# A nanobody against a bacterial glutaredoxin

The target was a bacterial glutaredoxin, and the binder was a 116-residue nanobody. All structures and outcomes here are model predictions, and none was checked by experiment.

Target sequence: MKIRFYTKKGCHLCDKTERYLLYLIRNSSVEVYKTDIESDSEALDRYHDMIPVIEFPDGKILWGRITGEEIERALSSYKSISPTKDRGLPM

Starting nanobody: EVQLVESGGGLVQAGGSLGLSCSASGLPVSILLMGWYRQAPGKQREFVARITKRGKTAYADTVKGRFTISRDNAKNTVYLQMNSLKPEDTAVYYCSSIDDHNDNYWGQGTLVTVSS

Residues are numbered sequentially along each chain, without an antibody numbering scheme.

The starting design sat across a strand and two helical patches of the target. Its CDR3 followed the target's strand from Lys60 to Trp63 and reached Glu70 and Arg73 on a helix. Binder Leu33, in CDR1, rested against target Trp63, while CDR2 met the target stretch from Arg46 to Met50. The framework also took part: binder Tyr37 and Trp106 lay against target Gly59, Phe47 leaned on target Arg46, and Lys64 formed a salt bridge with target Asp45.

Each mutant was built on the incumbent, the best design up to that point, and compared with it.

## 1. A58P and N104L

Assuming the binder acquired A58P and N104L, the complex was predicted to be far less stable. Binder Ala58, in CDR2, had only grazed target Asp45 and Arg46. Asn104, in CDR3, had rested against target Lys60 and hydrogen-bonded to the backbone of Ile61.

The mutant could not be placed reliably on the target. Proline restricts the backbone and leucine lacks asparagine's polar amide, so either change could have been responsible.

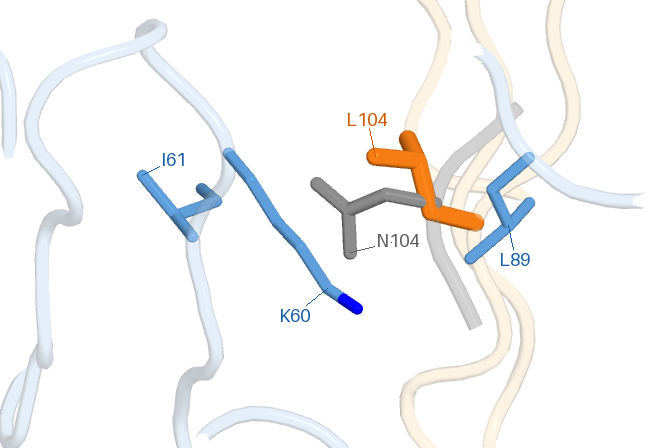
N104L near target Lys60 and Ile61, with the old side chain in gray, the new one in orange and target residues in blue. These views use one predicted model apiece and draw its polar contacts as dashes; the discussion ignores those that don't recur across predictions.

## 2. N102K and D103R

With N102K and D103R made, the binder was expected to bind much worse. In CDR3, Asn102 had fitted against target Leu62 and Glu70, hydrogen-bonding to Glu70 and the Trp63 backbone. Asp103 had formed a salt bridge with target Arg73.

No dependable binding arrangement emerged. Two long, positive side chains may have crowded the site or repelled target Arg73, but their effects could not be separated.

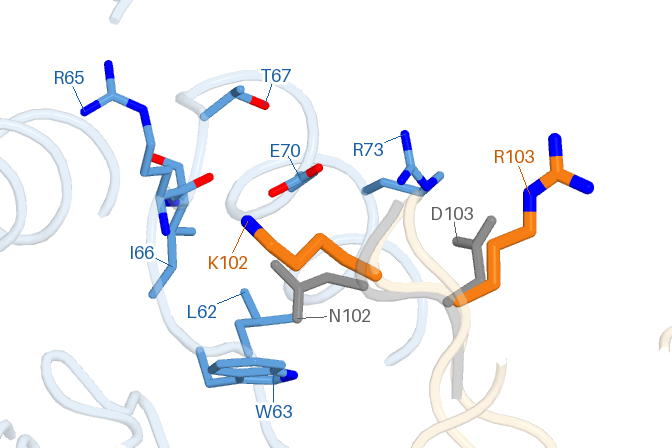
N102K and D103R laid onto the earlier design's pose, near target Leu62, Trp63, Glu70 and Arg73.

## 3. D103N

One would expect the D103N mutant to bind more tightly than the incumbent. The salt bridge from binder position 103 to target Arg73 became a hydrogen bond, and framework Arg45 lost its contact with target Asp58.

These contacts did not explain the gain. One possibility is that a neutral amide cost less to remove from water, or sat more comfortably near a helix that also carried target Glu70. D103N was carried forward.

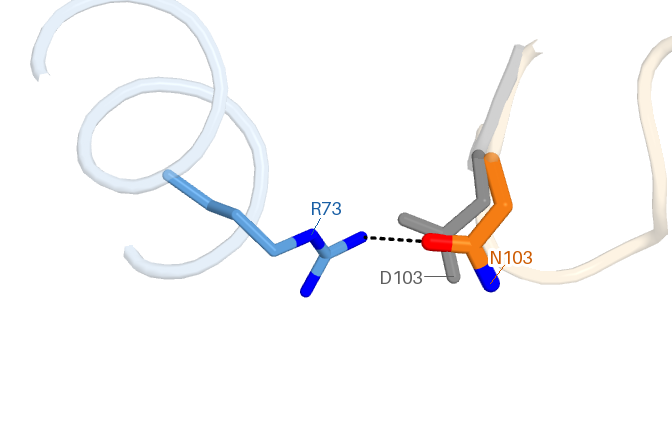
D103N beside target Arg73.

## 4. K56R

K56R was predicted to make the binder bind better. Lys56, in CDR2, had formed a salt bridge with target Asp49. Arginine kept it, lay against target His48 and Asp49, and added hydrogen bonds to His48 and the backbone of Asp45 and Arg46. Elsewhere, binder Leu33 gained contact with target Met50, and binder Asp61 was no longer close to the like-charged target Asp45.

Arginine's flat guanidinium group donates hydrogen bonds in several directions, which probably suited the backbone carbonyls at the end of this target helix. The incumbent now carried K56R and D103N.

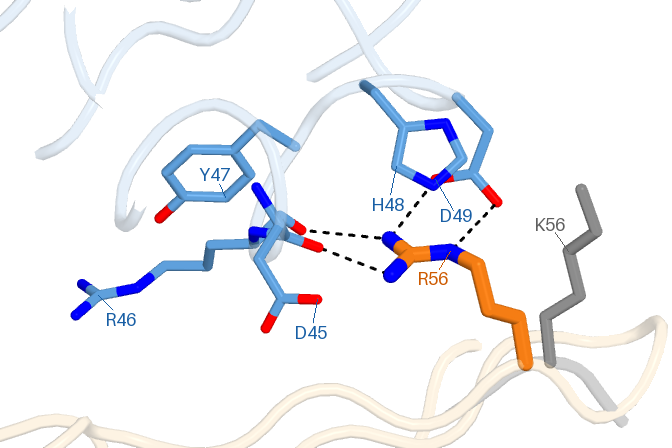
K56R beside the target stretch from Asp45 to Asp49.

## 5. L33I

Relative to the incumbent, L33I left the predicted association about the same. Leucine in CDR1 had touched both target Met50 and Trp63, whereas isoleucine kept only Trp63. An aliphatic side chain of the same size apparently served as well, even without the methionine contact. Leu33 was retained.

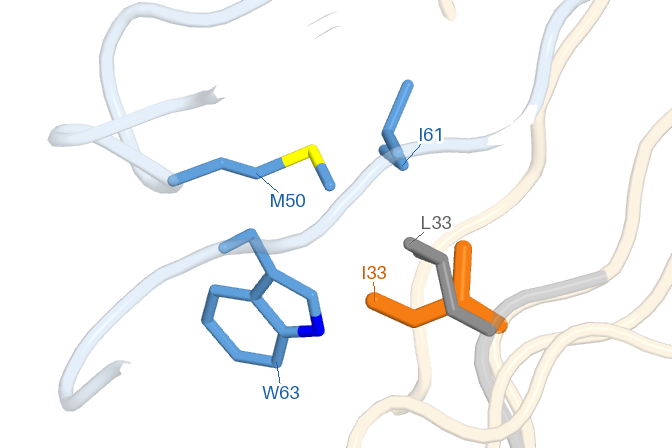
L33I near target Met50, Ile61 and Trp63.

## 6. R56Q

In silico, the R56Q mutant's affinity declined relative to the incumbent. Glutamine merely brushed target Asp49, giving up the salt bridge and the hydrogen bonds to target Asp45, Arg46 and His48. Being shorter and neutral, it presumably could not span the site as arginine had. Arg56 stayed.

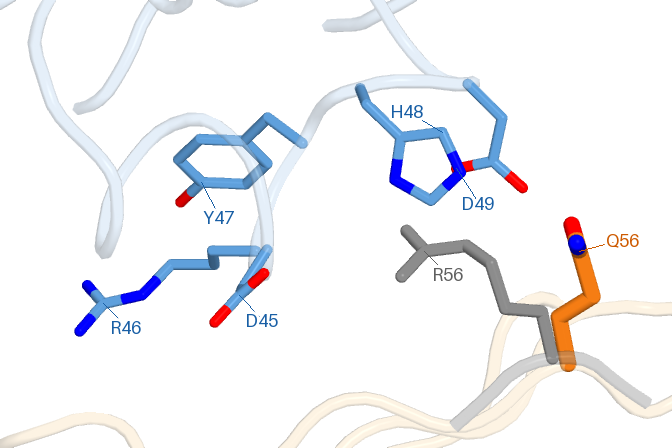
R56Q facing target Asp45, Arg46, His48 and Asp49.

## 7. L33Y

Assuming the binder took on L33Y, the modelled complex was much less stable. Tyrosine touched target Met50 and Trp63 just as leucine had, so the contacts alone did not account for the large drop. Its rigid ring and polar hydroxyl may have fitted poorly into a space that suited a smaller, nonpolar side chain.

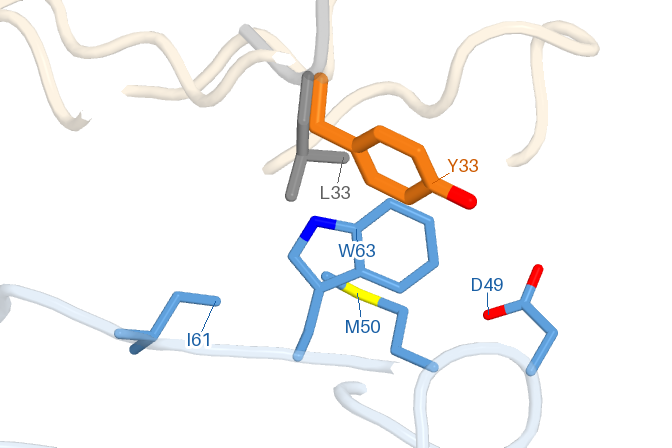
L33Y among target Asp49, Met50, Ile61 and Trp63.

## 8. I98P and N104R

If I98P and N104R were made, the binder was predicted to bind far worse. Binder Ile98 had nestled against target Ile61 and Trp63, and Asn104 had engaged target Lys60 and the Ile61 backbone.

The mutant's position on the target was too uncertain for new contacts to be read. Proline could have distorted the base of CDR3, and arginine would have brought positive charge close to target Lys60. Neither explanation was isolated.

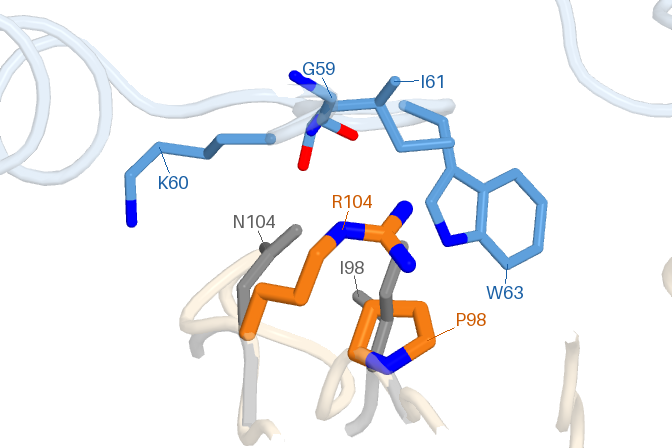
I98P and N104R laid onto the earlier design's pose, near target Lys60, Ile61 and Trp63.

## 9. N103Y

One would expect the N103Y mutant to bind about as tightly as the incumbent. Asparagine's hydrogen bond to target Arg73 gave way to a tyrosine resting against the same residue. Aromatic rings often pair well with arginine, so this may have been an even trade, or the hydrogen bond may have mattered little. Asn103 was kept.

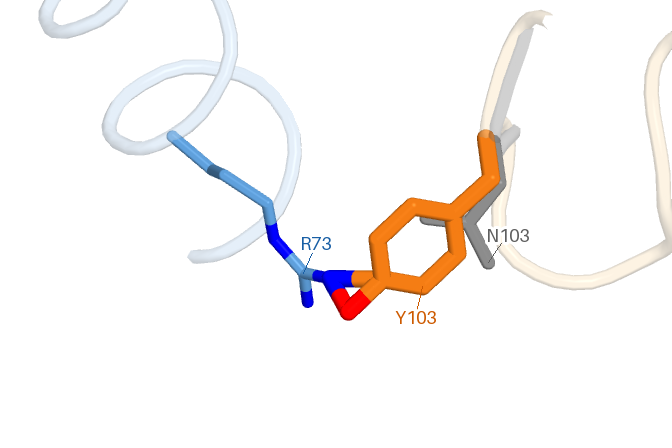
N103Y beside target Arg73.

## 10. R54K and I98V

Together, R54K and I98V improved the binder's predicted binding. Position 54, in CDR2, made no persistent contact with the target as either arginine or lysine. At binder position 98, valine kept the contact with target Ile61 but lost the one with Trp63.

The smaller side chain may have let CDR3 settle more easily, though an indirect effect of Lys54 was also possible. The contacts gave no clear reason, and neither change could take the credit alone. Both joined K56R and D103N in the incumbent.

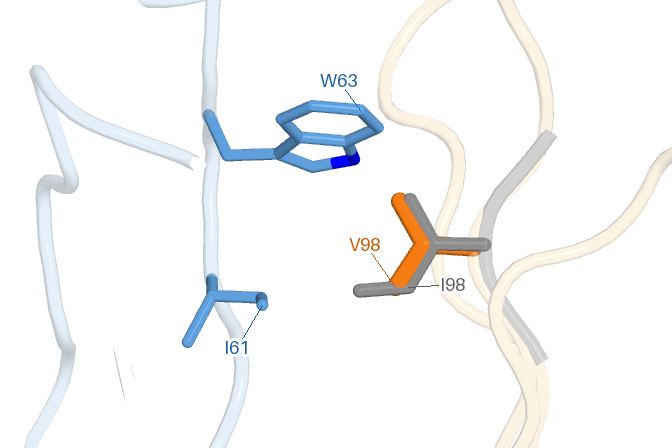
I98V near target Ile61 and Trp63.

## 11. N102T and N104D

Relative to the incumbent, N102T and N104D greatly weakened the computed association. The two binder asparagines had tied CDR3 to the target backbone at Trp63 and Ile61, with Asn102 also bonding to target Glu70.

The prediction did not settle on a trustworthy pose. Threonine has a shorter reach than asparagine, and aspartate lacks its side-chain hydrogen-bond donor. Either difference might have loosened the loop's hold on the strand.

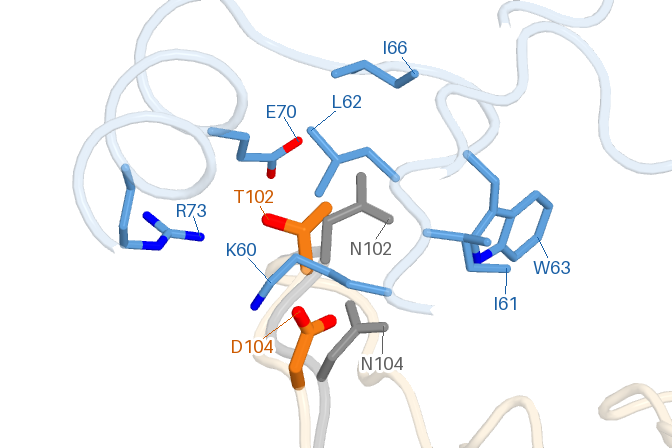
N102T and N104D laid onto the earlier design's pose, near target Lys60 through Trp63 and Glu70.

## 12. V98T

In silico, V98T lowered affinity compared with the incumbent. Valine had sat against target Ile61, while threonine made only glancing contact with target Ile61 and Trp63. The two side chains have nearly the same shape, but threonine replaces a methyl group with a hydroxyl. The loss therefore suggested that this spot favored a nonpolar surface.

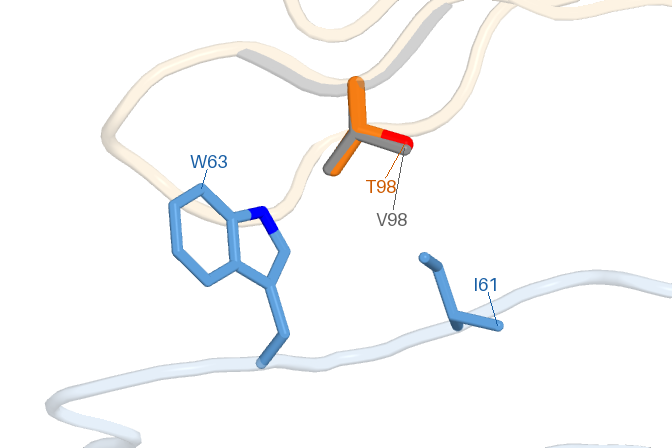
V98T near target Ile61 and Trp63.

## 13. N104P

Assuming the binder acquired N104P, the predicted complex was far less stable. Proline still touched target Lys60, but the hydrogen bond to the Ile61 backbone disappeared, as did binder Val98's contact with Ile61. In the framework, Gln44 lost a hydrogen bond to the backbone of target Pro57, while Arg45 gained one to that of target Asp58.

This single change showed that position 104 was sensitive in its own right. Proline donates no hydrogen bonds and constrains the chain, so it probably disturbed how CDR3 lay along the strand.

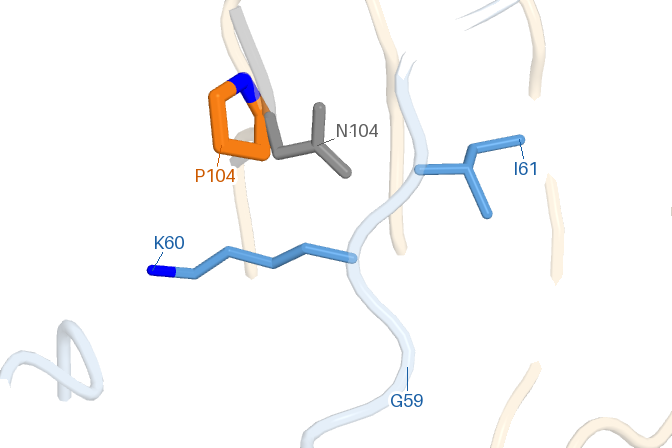
N104P beside target Gly59, Lys60 and Ile61.

## 14. R56S and N104Y

With R56S and N104Y made, the binder was expected to bind much worse. Serine lost the arginine's network and scarcely reached target Asp49. Tyrosine preserved both the contact with target Lys60 and the hydrogen bond to the Ile61 backbone.

Elsewhere, binder Tyr37, Arg50 and Thr52 gained contacts with target Lys60, Ile61 and Met50, respectively, while binder Gln44 and Asp61 let go of target Pro57 and Glu42. The loss at position 56 was a plausible cause, in line with R56Q, but the bulky tyrosine may have contributed.

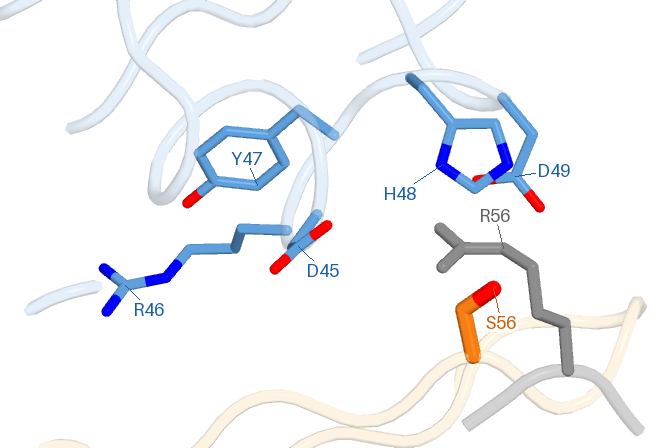
R56S facing the target stretch from Asp45 to Asp49.

## 15. L33E

One would expect the L33E mutant to bind more weakly than the incumbent. Glutamate still lay against target Met50 and Trp63. Binder Lys53 and Ala58 picked up contacts with target Trp63 and Asp45, respectively, and the bond from binder Gln44 to target Pro57 was lost. The likely cost was a carboxylate placed against nonpolar side chains, which could not replace the water it gave up.

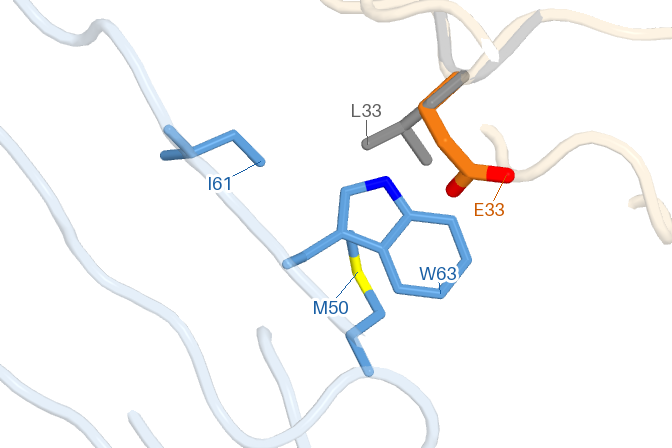
L33E near target Met50, Ile61 and Trp63.

## 16. R50K and R56K

R50K and R56K together made the binder's predicted binding far worse. In CDR2, Arg50 had leaned on target Met50. Lysine kept that contact and added a salt bridge to target Asp49 and a hydrogen bond to the Arg46 backbone. At binder position 56, lysine retained only a hydrogen bond to target His48.

The two lysines thus shared out some of the partners that Arg56 had held alone, and this apparently did not replace its network.

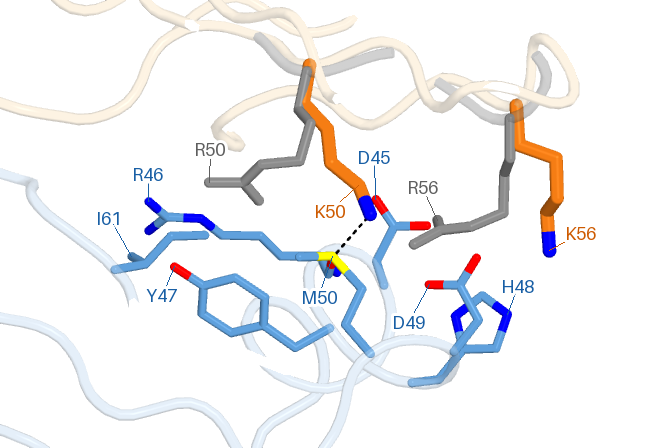
R50K and R56K near target Arg46, His48, Asp49 and Met50.

## 17. R56K

Relative to the incumbent, R56K alone weakened the modelled association. Lysine kept the salt bridge to target Asp49 but lost the bonds to Asp45, Arg46 and His48. Binder Arg50 gained a hydrogen bond to the target Arg46 backbone, and binder Gln44 lost its bond to target Pro57.

This reversal agreed with mutant 4: positive charge alone did not seem to be enough. The drop was smaller than in mutant 16, suggesting that R50K had added a cost of its own there.

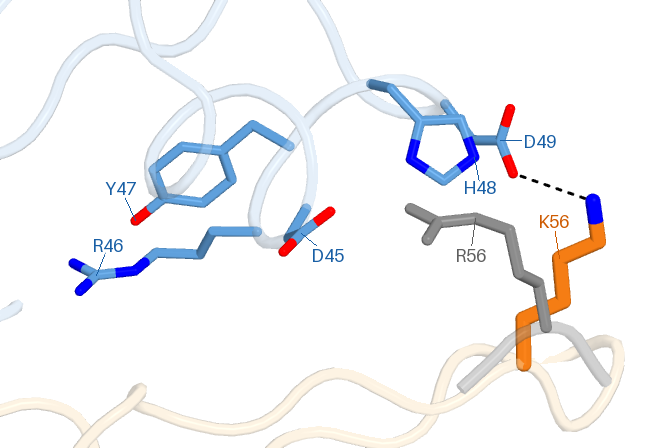
R56K facing target Asp45, Arg46, His48 and Asp49.

## 18. L33F

In silico, the L33F mutant's affinity fell below the incumbent's. Phenylalanine kept the contacts with target Met50 and Trp63. Binder Val98 and Asp99 newly engaged target Trp63, and Ala58 met target Asp45. However, binder His101 and Asn103 lost their hydrogen bonds to target Arg73, and Gln44 lost its bond to target Pro57.

The larger ring may have shifted how the binder sat. The loss was milder than with tyrosine, hinting that bulk and the hydroxyl each carried a penalty.

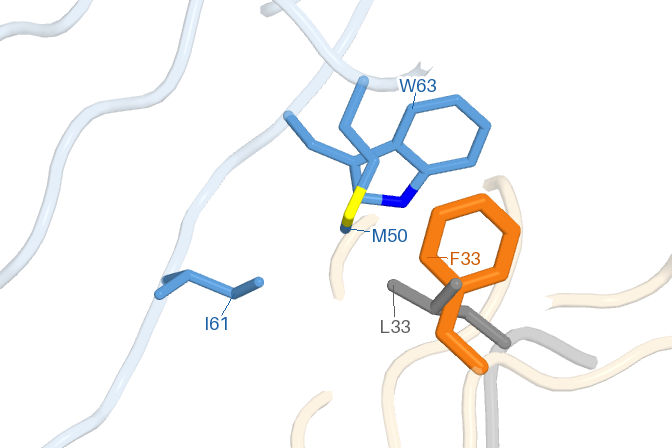
L33F near target Met50, Ile61 and Trp63.

## 19. N103I

Assuming the binder acquired N103I, the complex was predicted to be about as stable as before. Isoleucine gave up the hydrogen bond to target Arg73 and only skimmed that residue, and binder Gln44 again lost its bond to target Pro57.

Asparagine, tyrosine and isoleucine all fared alike here, so the earlier gain from D103N probably came from removing the negative charge more than from any particular bond. The incumbent was unchanged.

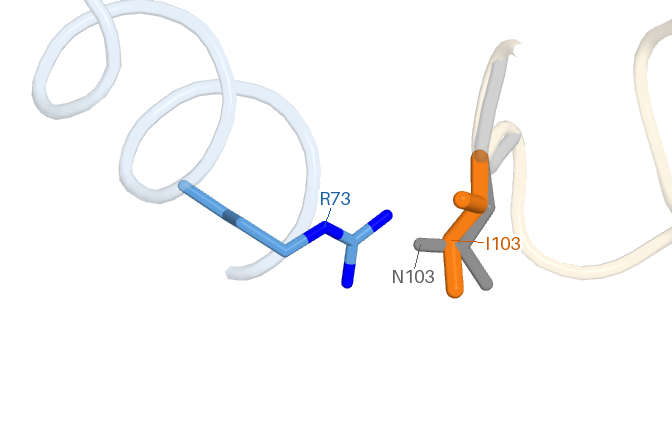
N103I beside target Arg73.

## The best design

Mutant 10 was the best overall, carrying R54K, K56R, I98V and D103N. It was predicted to bind far better than the starting design, and its interface was modelled with confidence.

Final nanobody: EVQLVESGGGLVQAGGSLGLSCSASGLPVSILLMGWYRQAPGKQREFVARITKKGRTAYADTVKGRFTISRDNAKNTVYLQMNSLKPEDTAVYYCSSVDDHNNNYWGQGTLVTVSS

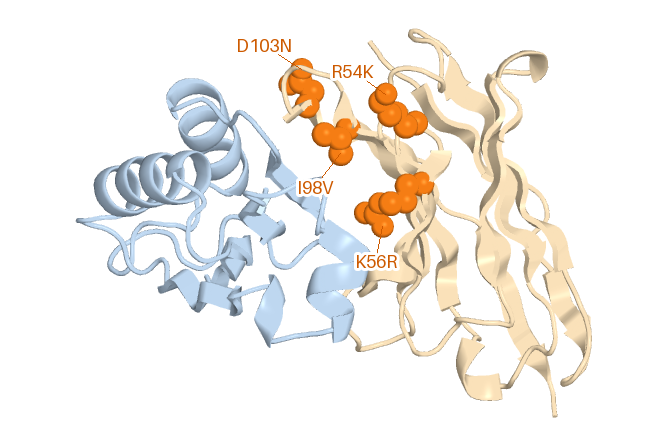
The whole final complex, with the target in pale blue, the binder in pale orange and the side chains that differ from the start as orange spheres.

## What this target wants from a binder

The predictions favored arginine at binder position 56, where it engaged target Asp49, His48 and the backbone of Asp45 and Arg46. Lysine and glutamine both fell short there. They also favored keeping Arg50 against target Met50, though it was only changed as part of a pair.

At the target's nonpolar patch of Met50, Ile61 and Trp63, the predictions favored modest aliphatic side chains. Leucine or isoleucine suited binder position 33, while aromatic rings and glutamate did not. Valine did better than threonine at position 98, although its advantage over isoleucine was never separated from R54K.

Along the target strand, the predictions favored leaving binder Asn102 and Asn104 in place. Every mutant that altered either fared far worse, though only N104P was tested alone. Binder position 103, facing target Arg73, accepted varied neutral side chains and did less well with aspartate despite its salt bridge.

Framework residues Tyr37, Gln44, Phe47, Asp61, Lys64 and Trp106, along with His101 in CDR3, completed the interface but were never varied. Overall, the predictions argued against proline at position 104, bulk or charge at position 33, a polar side chain at position 98, and giving up the arginine at position 56.